# Designing a minibinder for a Hyphomicrobiales HEPN domain-containing protein

Target sequence: MKRSGMKHPPKKKHTNKVRKPPVEPLSEDERSALAQQEFDKSVLHLEEAESLSGWGKTPNACAHSAYYAMHHCAAAAILAAGGVGKRKDVPKSHEHVIEHFGKLTESEPGFLGDAGRALSRARTDRDVADYQLERSVSSADAAATTIEARKFVDACAAKWGFTKST

Starting 81-residue binder: MIGVKQKSGSVLIIDPKTKIIGAEMTSPELEELFEEPSEEDLELVKELFKEIPEESLKKLIKIDVDPEIVKLAEEVLKENQ

The two are predicted to dock like this:
Amino acid sequence: MKRSGMKHPPKKKHTNKVRKPPVEPLSEDERSALAQQEFDKSVLHLEEAESLSGWGKTPNACAHSAYYAMHHCAAAAILAAGGVGKRKDVPKSHEHVIEHFGKLTESEPGFLGDAGRALSRARTDRDVADYQLERSVSSADAAATTIEARKFVDACAAKWGFTKST
Amino acid sequence: MIGVKQKSGSVLIIDPKTKIIGAEMTSPELEELFEEPSEEDLELVKELFKEIPEESLKKLIKIDVDPEIVKLAEEVLKENQ
Repeated sequence: MKRSGMKHPPKKKHTNKVRKPPVEPLSEDERSALAQQEFDKSVLHLEEAESLSGWGKTPNACAHSAYYAMHHCAAAAILAAGGVGKRKDVPKSHEHVIEHFGKLTESEPGFLGDAGRALSRARTDRDVADYQLERSVSSADAAATTIEARKFVDACAAKWGFTKST
Repeated sequence: MIGVKQKSGSVLIIDPKTKIIGAEMTSPELEELFEEPSEEDLELVKELFKEIPEESLKKLIKIDVDPEIVKLAEEVLKENQ
């Protein structure tokens, strides 16, 4: 079993659910709920990264999770900051998120002013970890990125008022 | 290869022979590549869990959605007592 056990039975169908973005404007309540959902995903990824950090067999998996923690947290910040009033403004791609989050935070004091570069560096490490088969991130780099991901998530929660999941 | 699905939607990809652990976001194509684990595979995964620091293994249990994996991890935690 793949999903309820360590593996699932083979599945033969490849049904994709085609999902249309919302055509109408997002209400403030809908946007806030989407932002919190993205933040909650970021916390799940961050906890995974922290559970994988410092162990010699998992630096690539650790770097993967640290990046996705930052990615979803950046998406949450973009949604929470306003100006996302239509489906086209909802963050969809890694490049879209990096660009918009960088612009959102570039004038911020402290860590947030550097957070766009932290997100960009984490994506580069994830690309090494996931897509460059001949290379691996070091355990030290993965651990450092995880520490940055924690700072990233905490700073965004403080700035945009996200609540911790219970 | 063995896939362990996490609450985040990531899948830990475990090769029990090499003990290399990666991660990917799940997809239908990726799920087609996973096989049912043998008893030998489960013993190798349990051996791998013994290499994880205890605090990290406790965190892994909290984020895993797979009851069989949680059970293996809990067995390892009991044996470390």

All structures and binding outcomes here are computational predictions, and none comes from an assay.

## 1. E24G, T26A and I63L

Problem: Compared with the parent, here the starting binder, does the variant with E24G, T26A and I63L have better predicted binding?

Solution: No, predicted binding is on a par, so the parent stays. In the binder's third strand, E24G removes a negative charge close to target D130. Binder L63 rests on target E48 as isoleucine did, and position 26 makes no lasting contact. The pose shifts, bringing binder L30 against target Y131 and binder E51 into a salt bridge with target K57. The contacts do not explain why no gain follows.

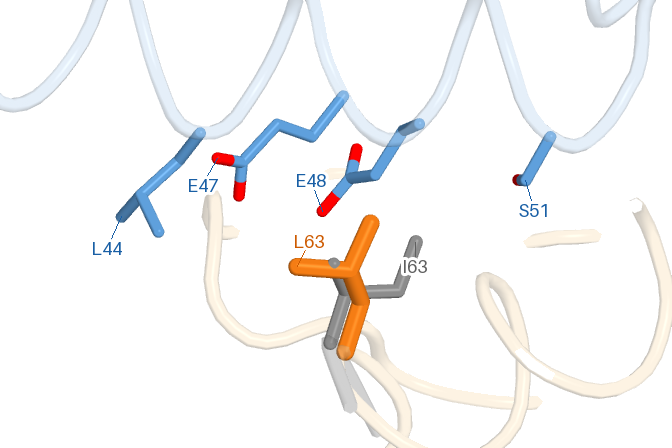
I63L near target L44, E47, E48 and S51, with the old side chain gray, the new one orange and target residues blue. Only one of the repeated predictions is pictured each time, with dashes for its possible hydrogen bonds; the description keeps to bonds found in a majority of the models.

## 2. L12F, E24P and I63L

Problem: Does modelled binding survive L12F, E24P and I63L intact?

Solution: No, it weakens, and the variant is dropped. No reliable binding arrangement emerges. Phenylalanine may crowd the spot where the binder's second-strand L12 meets target L52, or proline may distort the third strand, but their effects cannot be separated.

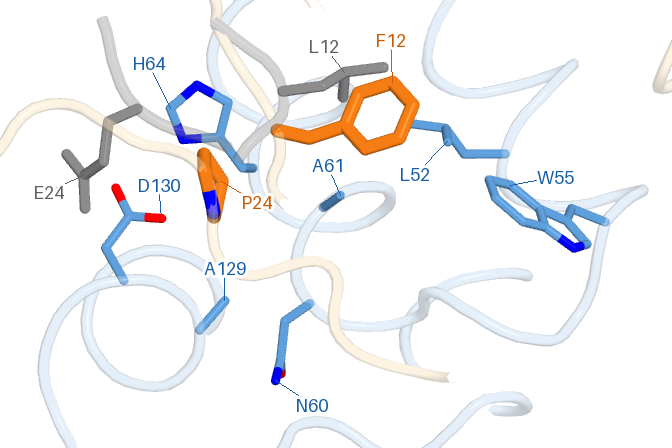
E24P and L12F near target L52, W55, H64 and D130.

## 3. G3A, E24G and M25E

Problem: What do G3A, E24G and M25E do to the binder's predicted affinity?

Solution: They lower it, leaving the pose uncertain, so the parent stays. Binder G3 has no regular contact, whereas M25 lies against target H45, H64 and Y68. Putting a charge among those rings is a plausible cause, although M25E is not tested alone.

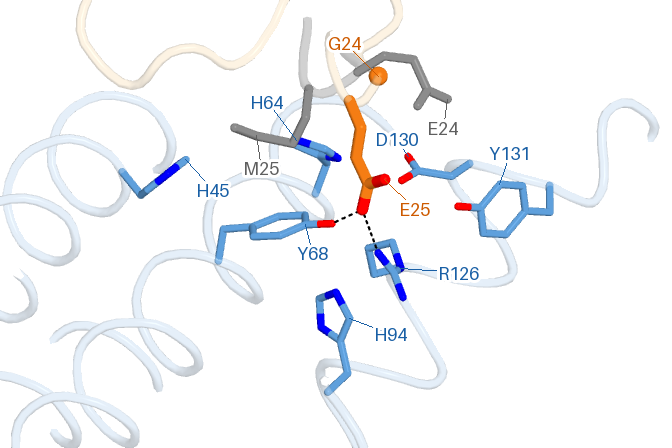
M25E and E24G near target H45, H64, Y68 and D130.

## 4. K5E, I21M and I69L

Problem: How do K5E, I21M and I69L alter the binder's predicted recognition of the target?

Solution: Recognition is predicted to worsen, with no dependable pose, and none is kept. Of the three, only binder I21 is at the interface, touching target W55 and T58 and forming a backbone hydrogen bond with K57. Flexible methionine may support this strand less well, but the other substitutions could also matter.

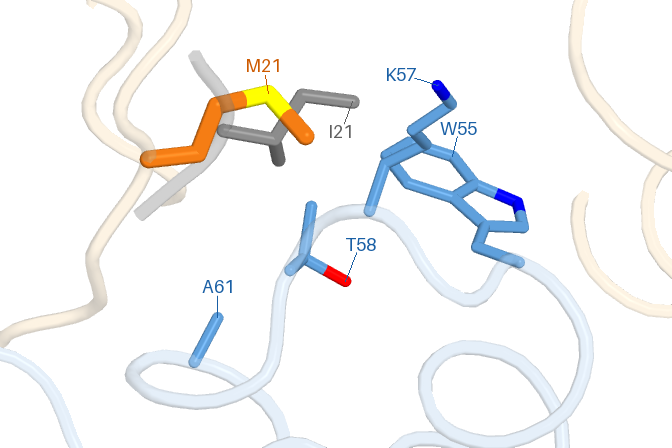
I21M near target W55, K57, T58 and A61.

## 5. E24G, I63L and D64T

Problem: What happens to predicted binding when the binder carries E24G, I63L and D64T?

Solution: It probably improves, and this variant becomes the parent. The like charge near target D130 is gone, and binder L63, in the third helix, touches target E47 as well as E48. In the shifted pose, binder E51 pairs with target K57, and binder S56 gains hydrogen bonds to target S51 and W55. The backbone bonds from binder S8 to target E48 and binder I21 to target K57 are lost.

Variant 1 shares E24G and I63L without a gain, so the difference lies in adding D64T or omitting T26A. Neither position makes a stable target contact, so the reason is unclear.

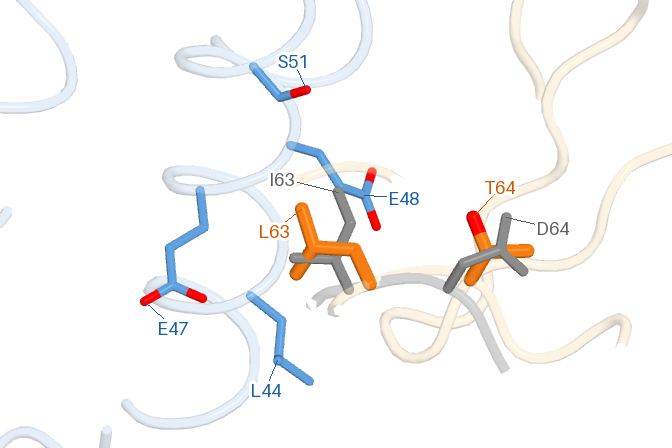
I63L and D64T with target L44, E47, E48 and S51.

## 6. L60Q

Problem: Does the L60Q variant improve on the parent's predicted binding?

Solution: No, the two are predicted to be level, and leucine stays. Binder L60, in the third helix, only grazes target S51. Glutamine hydrogen-bonds to it and reaches target W55, but binder S56 loses its bond to the W55 backbone. The changes may cancel.

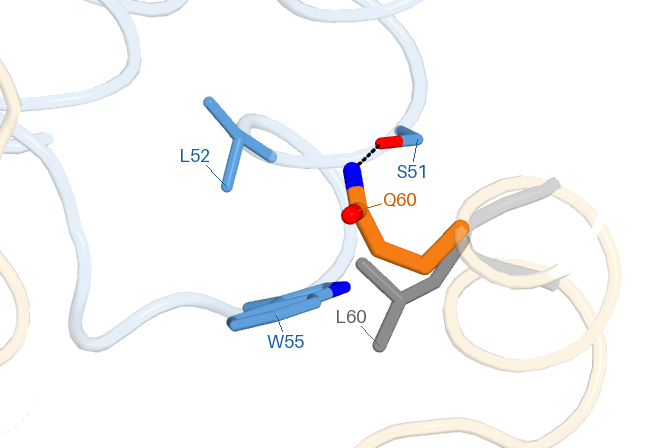
L60Q near target S51, L52 and W55.

## 7. I21Y, T26A and L60F

Problem: Does predicted binding hold up under I21Y, T26A and L60F?

Solution: Yes, and it improves, making this the new parent. Binder F60 and L12 now lie against target W55. Binder Y21 keeps target T58 but gives up W55, while A26 remains out of contact. Binder P53 also leaves W55, and binder S56 trades some contacts with target S51 for packing on G54. Better nonpolar cover of the large tryptophan ring may explain the gain, though no substitution can take sole credit.

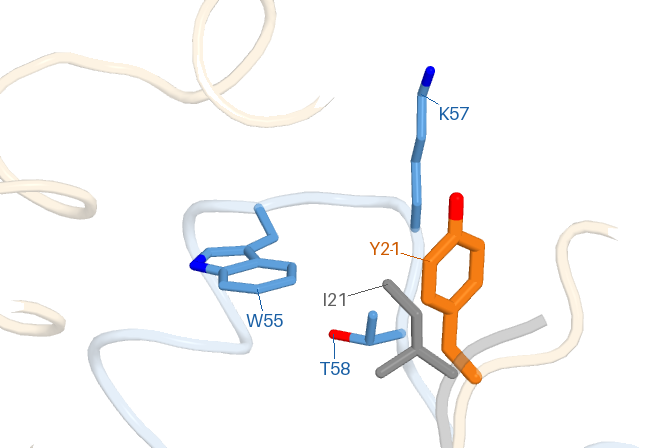
I21Y near target W55, K57 and T58.

## 8. G24S

Problem: What does G24S do to predicted affinity?

Solution: Nothing meaningful; predicted affinity holds steady and glycine stays. Either binder residue merely brushes target H64, so the added hydroxyl appears to find no useful partner.

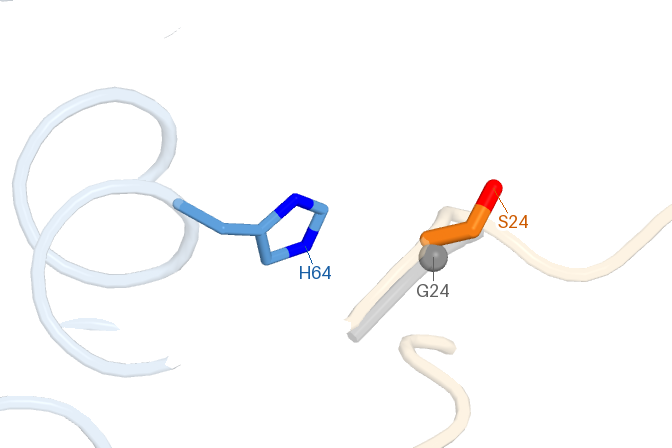
G24S beside target H64.

## 9. S8K

Problem: How does S8K alter modelled recognition of the target?

Solution: Modelled recognition worsens sharply, with no credible pose, and serine stays. In a binder loop, S8 sits against target H45 and hydrogen-bonds to E48. Lysine could in principle pair with that glutamate, but it is probably too long for a site that suits a short hydroxyl side chain.

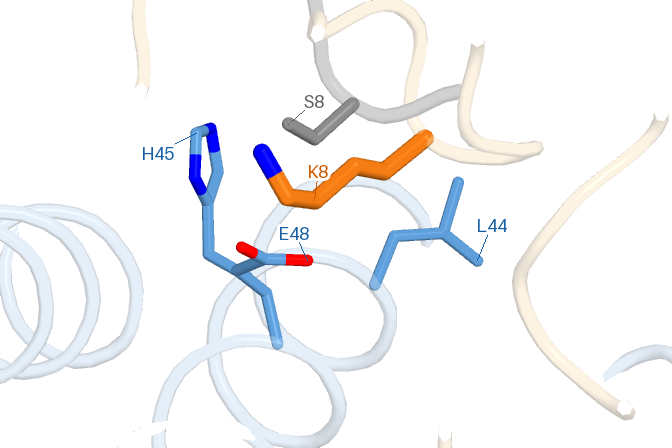
S8K near target L44, H45 and E48.

## 10. P53S

Problem: What happens to predicted binding with P53S?

Solution: It probably stays level, and the parent is retained. The binder's loop proline touches target G54, while serine makes no persistent contact. That contact seems dispensable.

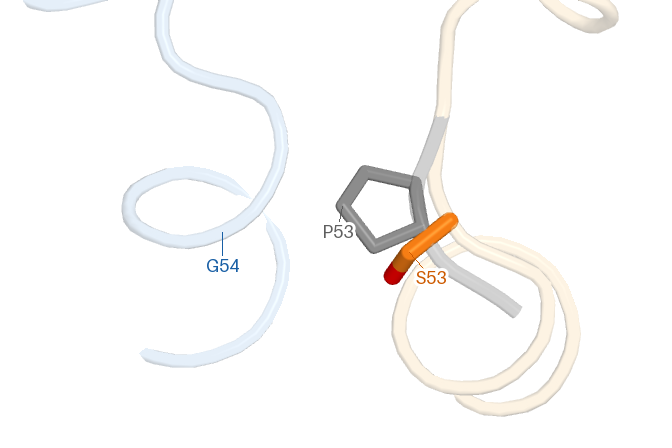
P53S beside target G54.

## 11. A23P

Problem: Is the A23P variant predicted to bind better than the parent?

Solution: No, predicted binding declines, so alanine stays. Proline still contacts target A61 and H64, but binder S10 and M25 lose their interactions with H64, and binder Y21 leaves target T58. New contacts from binder I20 to target W55 and T58, and from binder F60 to target S51, evidently do not compensate. Proline's constrained backbone may misalign the third strand.

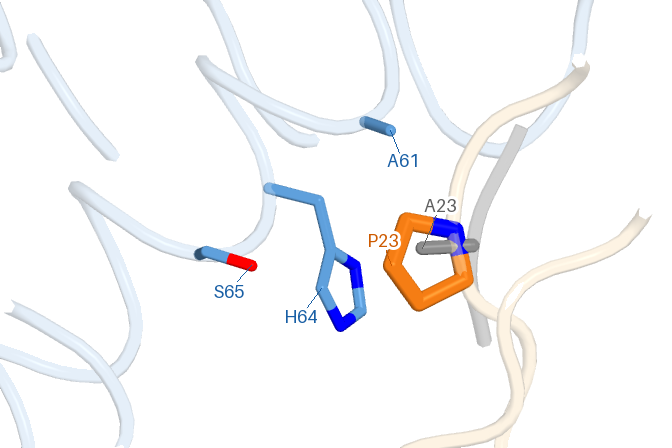
A23P near target A61, H64 and S65.

## 12. I20K

Problem: Does computed binding come through I20K intact?

Solution: Yes, and it improves, so this variant becomes the parent. Binder I20, in the third strand, has no consistent partner. Lysine reaches a target loop, lying along L133 and E134 and forming a salt bridge with E134. Binder I13 also gains target L133, binder Y21 reaches target W55, and the binder M25 backbone bonds to target Y131. This lone substitution earns the credit, probably because its long chain and positive tip suit neighbouring nonpolar and acidic residues.

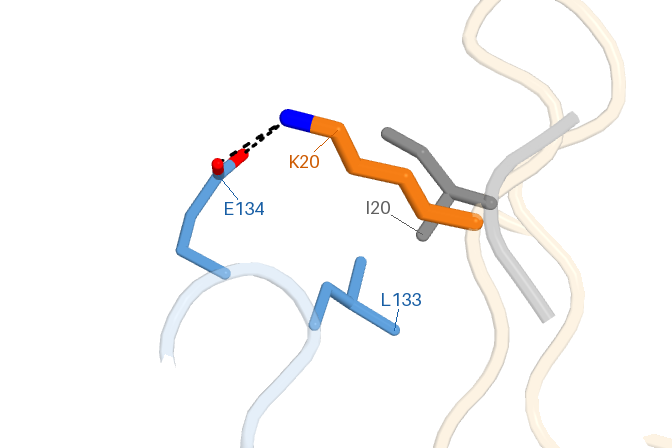
I20K near target L133 and E134.

## 13. Y21I, G24A and I52S

Problem: What do Y21I, G24A and I52S do to predicted affinity?

Solution: They lower it, and the parent stays. Binder I21 forms a backbone bond to target K57 but lacks tyrosine's contact with W55. Binder A24 barely meets target H64, and binder S52 still touches W55, though with less nonpolar surface. Binder L48, F49 and P53 gain contacts around target W55 and K57, while binder L12 leaves W55, I13 leaves target L133, and K20 loses its salt bridge. Those losses may outweigh the gains, but no single substitution can be blamed.

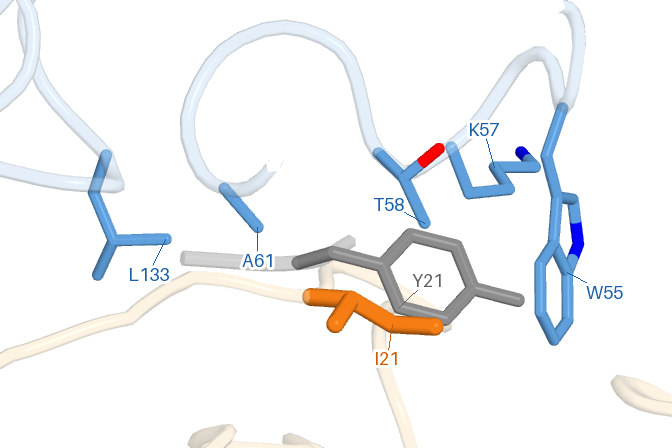
Y21I near target W55, K57, T58 and L133.

## 14. A23R, E29Q and P53Y

Problem: How do A23R, E29Q and P53Y alter predicted recognition?

Solution: Predicted recognition becomes much worse, no pose is trustworthy, and the variant is discarded. In the parent, binder A23 nestles against target A61 and H64 and shares a backbone hydrogen bond with Y131. Arginine probably cannot fit there. Binder E29 has no firm contact and P53 touches only target G54, but their substitutions may contribute.

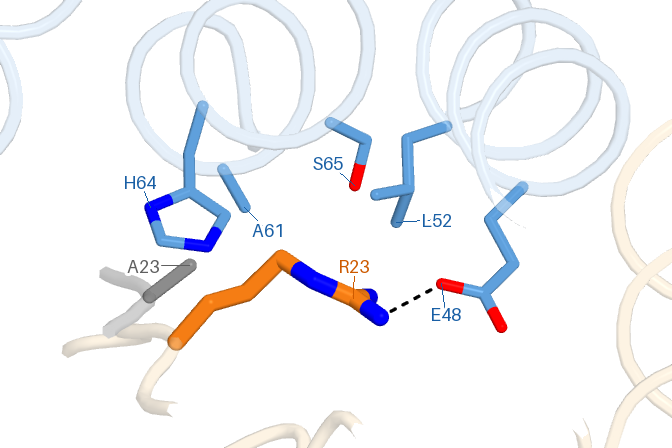
A23R near target E48, L52, A61 and H64.

## 15. K7R, Y21T and E29S

Problem: What happens to predicted binding when the binder carries K7R, Y21T and E29S?

Solution: It probably stays level, so the parent is kept. Binder R7 rests on target L44, which lysine only skims, and position 29 stays out of contact. Binder T21 retains target T58 but loses W55 and K57. Binder L12 also leaves W55, while I13 gains target Y131. Tyrosine at 21 therefore seems replaceable, at least alongside these substitutions.

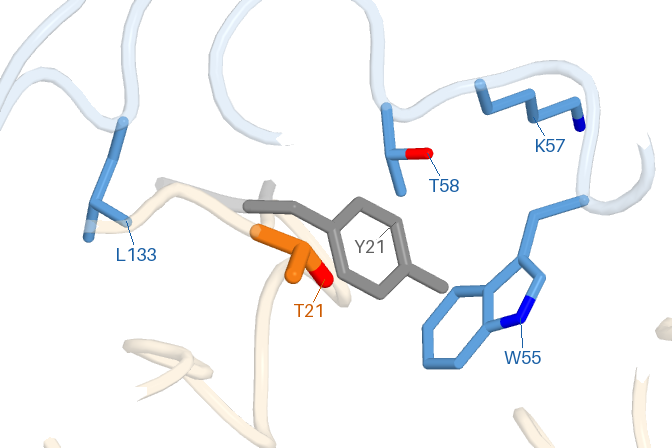
Y21T near target W55, K57, T58 and L133.

## What the predictions favor

The best design is variant 12, carrying I20K, I21Y, E24G, T26A, L60F, I63L and D64T. It is predicted to bind far better than the starting binder, with a confidently modelled interface.

Final sequence: MIGVKQKSGSVLIIDPKTKKYGAGMASPELEELFEEPSEEDLELVKELFKEIPEESLKKFIKLTVDPEIVKLAEEVLKENQ

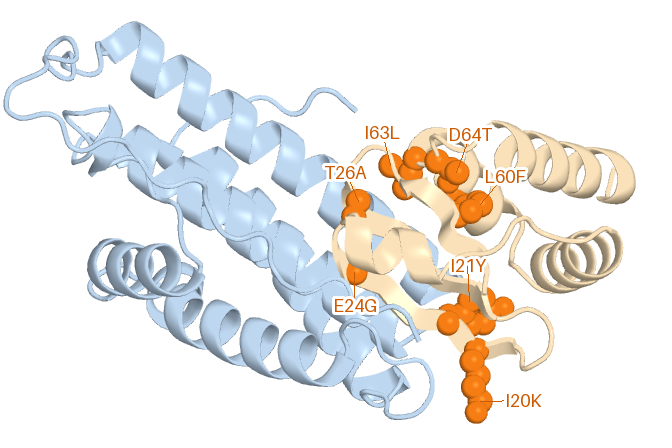
The final complex, with the target pale blue, the binder pale orange and side chains that differ from the start as orange spheres.

The predictions favor small residues at two close-fitting binder positions: serine at 8, bonding to target E48, and alanine at 23, against target A61 and H64. Binder S10 and M25 also engage H64, with the methionine reaching target Y68. Target W55 appears to suit nonpolar and aromatic neighbours, supplied by binder L12, Y21, I52 and F60, although position 21 has some latitude.

Charges are favored where they meet their opposites. Binder K20 with target E134 has the clearest support, while binder E51 pairs with target K57 and binder K59 with target E50. Binder L63 covers target E47 and E48, and position 24, near target D130, accepts uncharged glycine or serine.

The predictions argue against lysine at binder position 8 and proline at 23. Less certainly, because they come only in combinations, they also disfavor arginine at 23, glutamate at 25, and phenylalanine at 12 together with proline at 24.